A lone tryptophan lies in a loop at the edge of the site on our target, acyl carrier protein from Pontibacter. Beside it runs a helix with exposed aliphatic side chains, flanked by mostly acidic residues.

Target: MADPRTTLYKEVINLVSRLKAIAPHKLSGPKGLWENGMDIVDVVDIILAVEKKFDVVIPDEVPVYSIDDLVNYLQLRRAS

Starting minibinder, 73 residues: SQREQQLRRDLERLIAANSPEAQQRALERAAAEGGEDPEAVVARRSQRIQRMMGVLRVMIEEEVERQARQQHQ

Every structure and binding outcome here is a computer prediction, not a measurement. Each step alters the best design so far, the parent, and is compared with it.

## Step 1: E21A, R48K, E61A

Binder Arg48, on helix 3, rests against target Ile47, pairs with Glu51 and Asp60, and hydrogen-bonds to the Ile58 backbone. Binder Glu21 and Glu61 make no lasting contact. What would you expect from E21A, R48K and E61A together?

Result: Expect much stronger binding; this variant becomes the parent. Lys48 keeps the links to target Ile58 and Asp60 and leans on Leu48, while the alanines stay clear. Binder Glu36 gains a salt bridge to target Lys52, and binder Met52 leaves target Ile40 and Val44. This step alone cannot credit any one substitution.

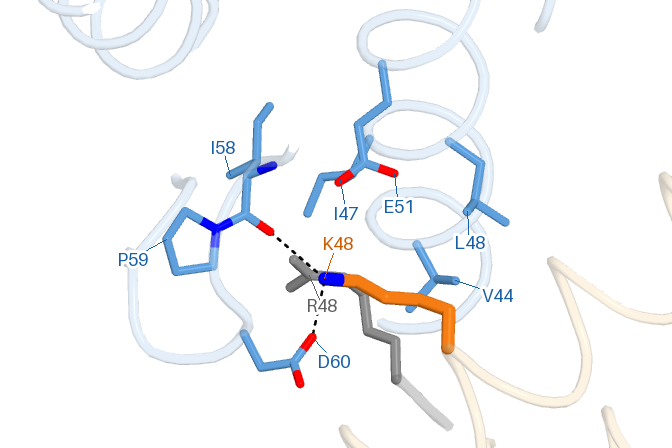
R48K near target Leu48, Ile58 and Asp60, with the old side chain gray, the new orange and target residues blue. These views use one predicted model apiece and draw its polar contacts as dashes; a bond that most other predictions lack is treated as absent in the text.

## Step 2: R13L, R45H, K48R

Binder Arg13, Arg45 and Lys48 form salt bridges with target Asp39, Asp45 and Asp60, respectively. Would R13L, R45H and K48R mature affinity?

Result: No, they sharply erode predicted affinity. The binder sits differently: Leu13 and His45 hold nothing, and Arg48 turns to target Asp45 and Leu48. Removing positive charges opposite an acidic surface may contribute.

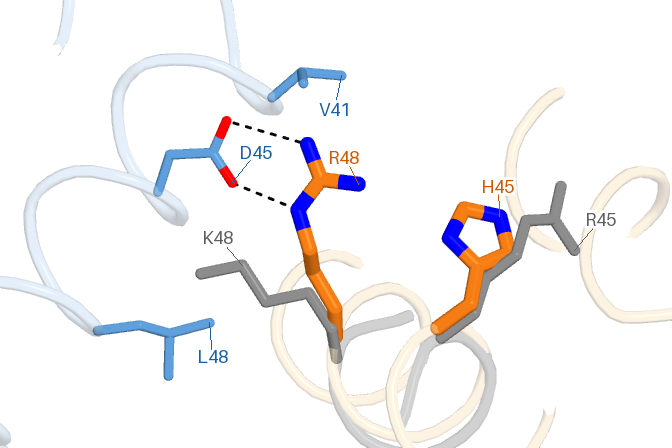
K48R and R45H near target Val41, Asp45 and Leu48, with the parent overlaid on the variant's pose.

## Step 3: D10F

Binder Asp10, on helix 1, lies against target Ile40. True or false: D10F would outperform the parent?

Result: False, it is predicted to underperform badly. No reliable binding arrangement emerges. Perhaps the ring is too bulky here, despite its hydrophobic neighbor.

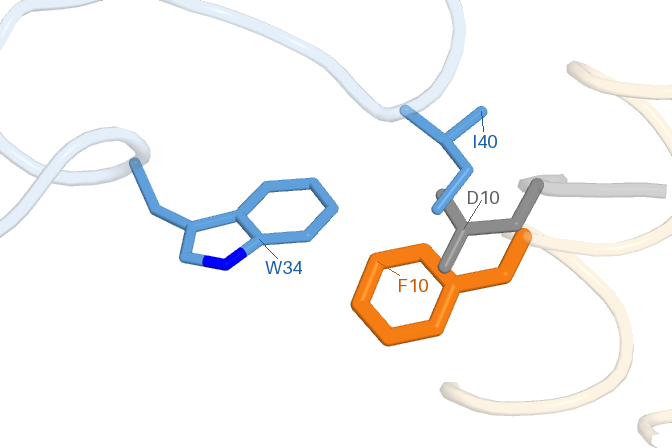
D10F beside target Trp34 and Ile40.

## Step 4: K48R

Binder Lys48 touches target Leu48, the Ile58 backbone and Asp60. Is K48R alone predicted to be an improvement?

Result: No, a long step backward, with the binder's placement uncertain. This reversal suggests that lysine matters to the gain in step 1. Its compact ammonium group may fit the target loop better than arginine's broad guanidinium.

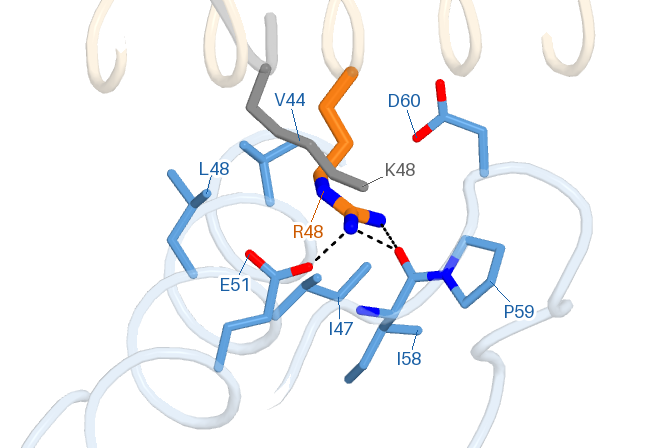
K48R near target Leu48, Ile58 and Asp60.

## Step 5: R45N

Binder Arg45, on helix 3, pairs with target Asp45 and lies along Leu48. Is binding lower or higher after R45N?

Result: Much lower, as modelled, and the complex has no dependable geometry. Short, neutral asparagine probably supplies neither the reach nor the charge.

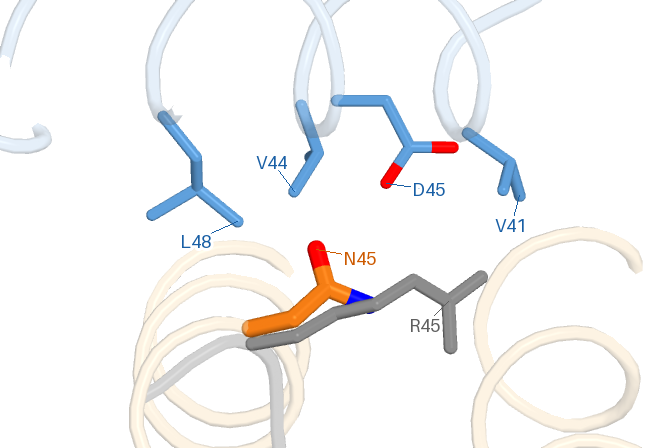
R45N, overlaid on the parent's pose, near target Asp45 and Leu48.

## Step 6: I60V

Binder Ile60, on helix 3, has no regular partner on the target. What is the expected affinity change for I60V?

Result: None to speak of, so the parent keeps isoleucine. Valine also stays off the target, which likely makes the lost carbon unimportant.

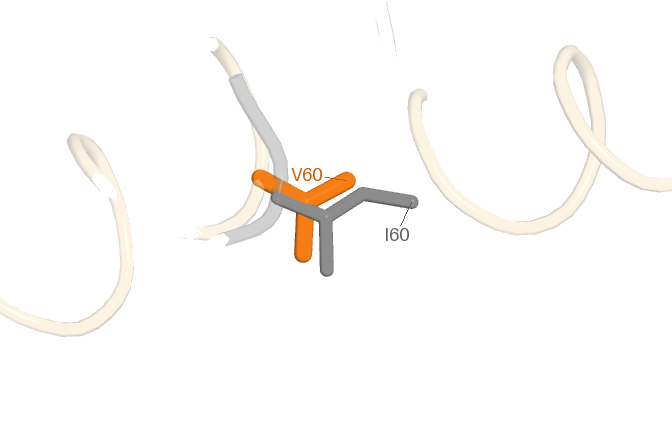
I60V, with no target residue near enough to draw.

## Step 7: R51K

Binder Arg51, on helix 3, presses against target Asp60 in a salt bridge. What would you expect from R51K?

Result: Expect far weaker binding. Lys51 still touches target Asp60, but the bridge disappears. Binder Lys48 picks up target Glu51, and binder Met52 replaces Leu56 against target Ile40. Arginine's longer reach and forked tip may engage the carboxylate better.

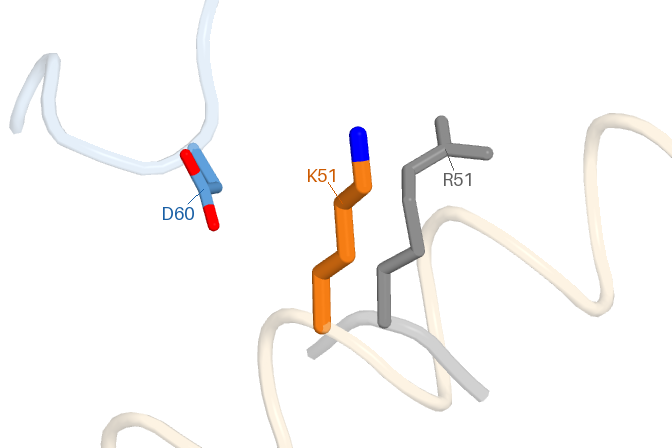
R51K beside target Asp60.

## Step 8: R13V

Binder Arg13, on helix 1, lies against target Asp39 and pairs with its charge. Would R13V count as affinity-maturing?

Result: No, predicted affinity stays flat, and arginine is retained. Val13 nestles against target Asp39, Ile40 and Val41, so hydrophobic contact plausibly offsets the missing salt bridge.

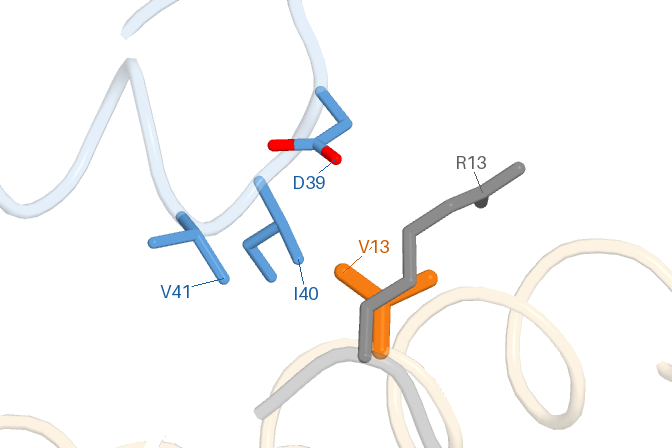
R13V beside target Asp39, Ile40 and Val41.

## Step 9: K48R, R51K, V55T

Binder Lys48 and Arg51 both pair with target Asp60, which binder Val55 only grazes. True or false: K48R, R51K and V55T together would beat the parent?

Result: False, predicted binding falls far short. Yet Arg48 regains its starting contacts, Lys51 bridges to target Asp60, and Thr55 still grazes it. Other salt bridges form as binder Glu36 loses target Lys52. The contacts do not explain the drop, though K48R and R51K each fare badly alone.

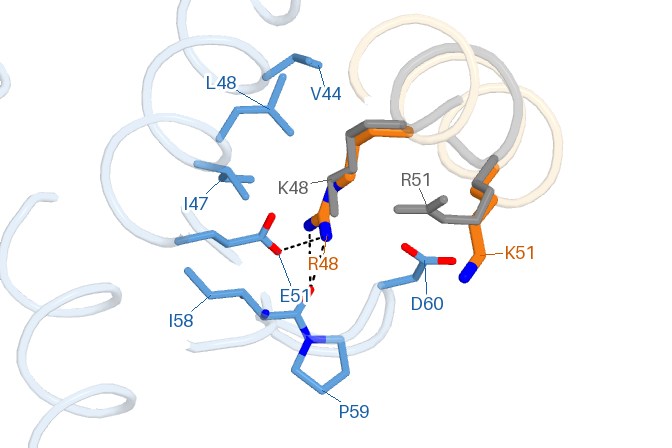
K48R and R51K near target Ile47, Glu51, Ile58 and Asp60.

## Step 10: K48Y

Binder Lys48 lays its carbon chain on target Leu48 and offers its amine to Ile58 and Asp60. Is K48Y predicted to improve on that?

Result: No, it is a large setback, and the binder cannot be placed with confidence. A rigid, uncharged ring probably cannot reproduce the amine's bonds.

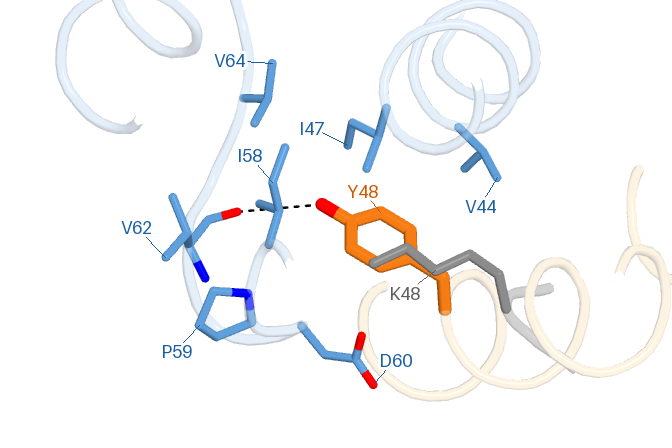
K48Y near target Val44, Ile47, Ile58 and Asp60.

## Step 11: M59Q

Binder Met59, on helix 3, makes no persistent contact with the target. Is binding lower or higher after M59Q?

Result: Higher, by prediction, and M59Q joins the parent. Gln59 also stays off the target, but binder Val55 settles against target Asp60 while binder Leu56 leaves target Ile40. The polar side chain may subtly reseat the helix; no direct contact explains the gain.

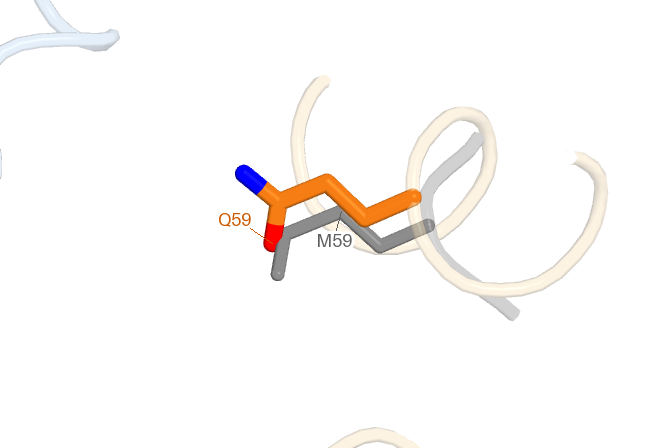
M59Q, with no target residue within drawing range.

## Step 12: R51Q

Binder Arg51 still pairs with target Asp60 in the new parent. What affinity change is expected for R51Q?

Result: A predicted decrease. Gln51 merely brushes target Asp60, binder Met52 leaves that residue, and binder Lys48 trades its bridge there for target Glu51. Binder Arg45 also loses its bridge to target Asp45. Since lysine fares poorly here too, arginine's shape probably matters beyond its charge.

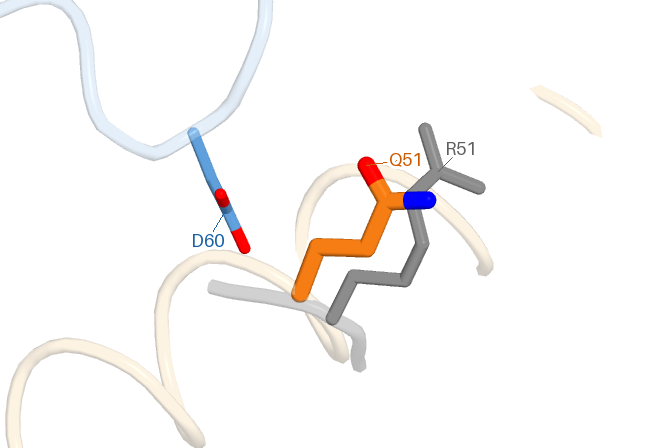
R51Q beside target Asp60.

## Step 13: D10E, E36M, K48V

Binder Asp10 touches target Ile40, and Glu36, in a binder loop, pairs with target Lys52. Binder Lys48 spans target Val44, Leu48, Ile58 and Asp60. What would you expect from D10E, E36M and K48V?

Result: Expect much weaker binding. The binder shifts. Its Glu10 hydrogen-bonds to the target Ile40 backbone, Met36 finds no partner, and Val48 meets only target Val44 and Ile47. Binder Arg45 and Arg51 lose their salt bridges, and new ones from binder Glu33 and Arg44 apparently cannot compensate.

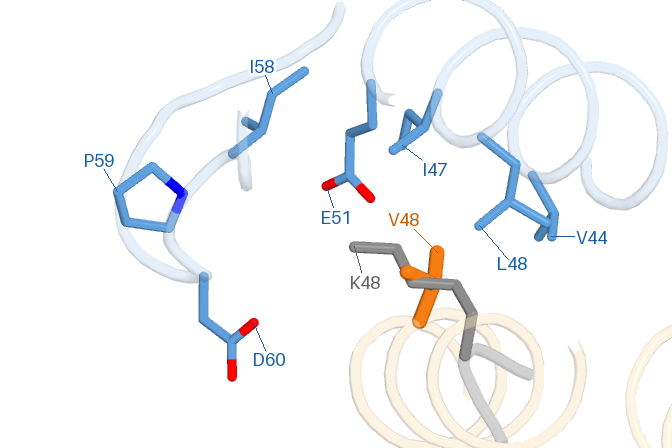
K48V near target Val44, Ile47 and Asp60.

## Step 14: I49R, R51H, M52F

Binder Ile49 skims target Val44, while binder Arg51 and Met52 contact target Asp60. Would I49R, R51H and M52F mature affinity?

Result: No, computed affinity erodes severely, leaving no trustworthy arrangement to inspect. Losing Arg51 is a plausible cause given steps 7 and 12, but the added bulk nearby could also hurt.

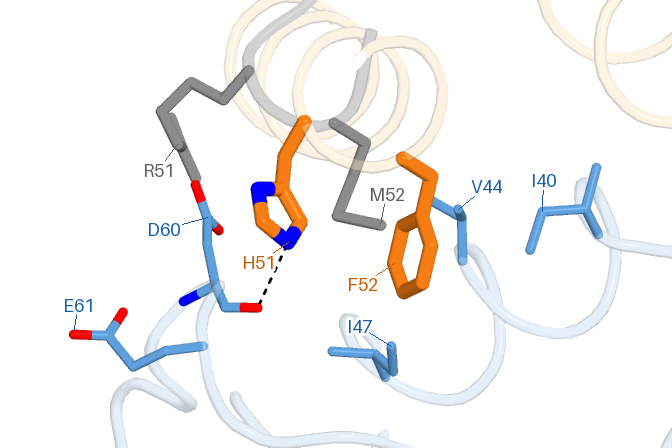
M52F and R51H near target Ile40, Val44, Ile47 and Asp60.

## Step 15: Q24R, K48Y, R51K

Binder Gln24, on helix 2, has no stable target contact, whereas Lys48 and Arg51 converge on target Asp60. True or false: Q24R, K48Y and R51K would outperform the parent?

Result: False, they are predicted to do far worse. Arg24 stays clear, and Lys51 keeps the bridge. Tyr48 covers target Val44 and Leu48 without lysine's polar bonds, and binder Met52 and Val55 withdraw from target Asp60. A looser grip on that loop may be responsible.

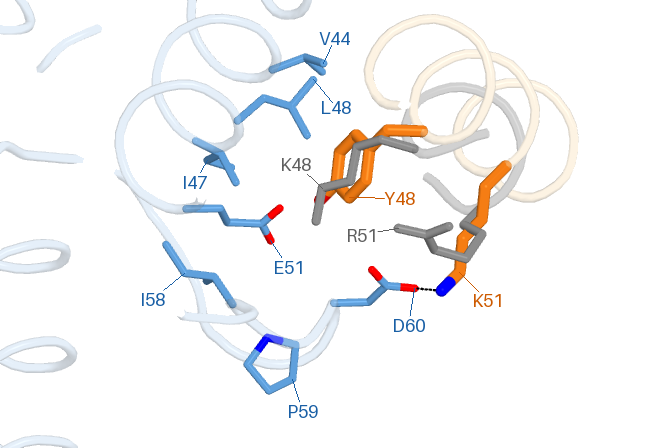
K48Y and R51K near target Val44, Leu48 and Asp60.

## Step 16: K48V

Binder Lys48 crosses target Val44 and Leu48 to reach Ile58 and Asp60. Is K48V by itself predicted to be an improvement?

Result: No, a big step backward. Val48 touches target Val44 and Ile47 but makes no polar bonds. The binder shifts, its Arg44 takes over the target Ile58 backbone, and its Glu36 and Arg45 lose their salt bridges. Hydrophobic contact alone seems insufficient here, and K48V could by itself account for step 13.

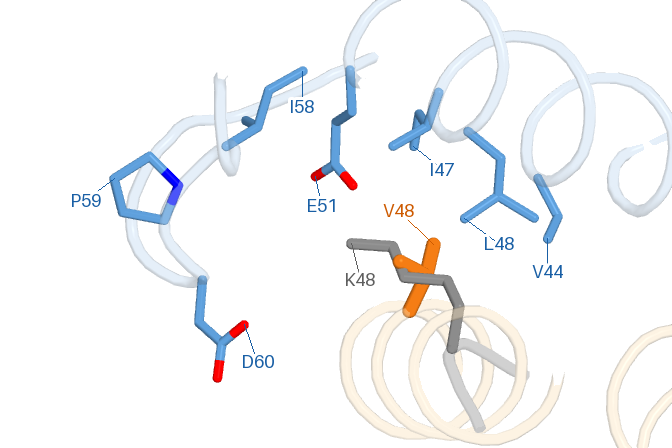
K48V among target Val44, Ile47, Leu48, Ile58 and Asp60.

## What the target wants

The best design comes from step 11. It carries E21A, R48K, M59Q and E61A and is predicted to bind far better than the start.

Final sequence: SQREQQLRRDLERLIAANSPAAQQRALERAAAEGGEDPEAVVARRSQKIQRMMGVLRVQIAEEVERQARQQHQ

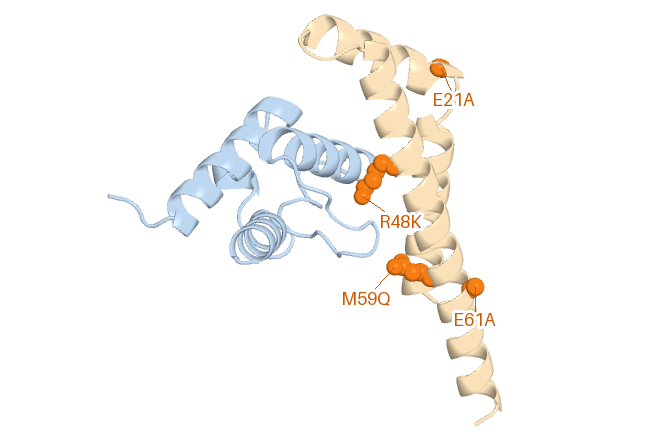
The whole final complex, target pale blue and binder pale orange, with side chains that differ from the start as orange spheres.

The predictions favor particular positive side chains along binder helix 3. Lysine at 48 crosses target Val44 and Leu48 to reach the Ile58 backbone and Asp60. Arginine at 51 also engages target Asp60, supported by binder Met52 and Val55, and arginine at 45 meets target Asp45 and Leu48.

Around this core, binder Asp10, Leu14 and Ala17 cover target Ile40 and Val41, and binder Glu36 pairs with target Lys52. Binder position 13 accepts arginine or valine, and away from the interface, glutamine is favored over methionine at 59.

In the binder, the predictions argue against phenylalanine at 10, asparagine at 45, arginine, tyrosine or valine at 48, and lysine or glutamine at 51. Keeping the charge is not enough near target Asp60, where lysine and arginine are each favored in their own place.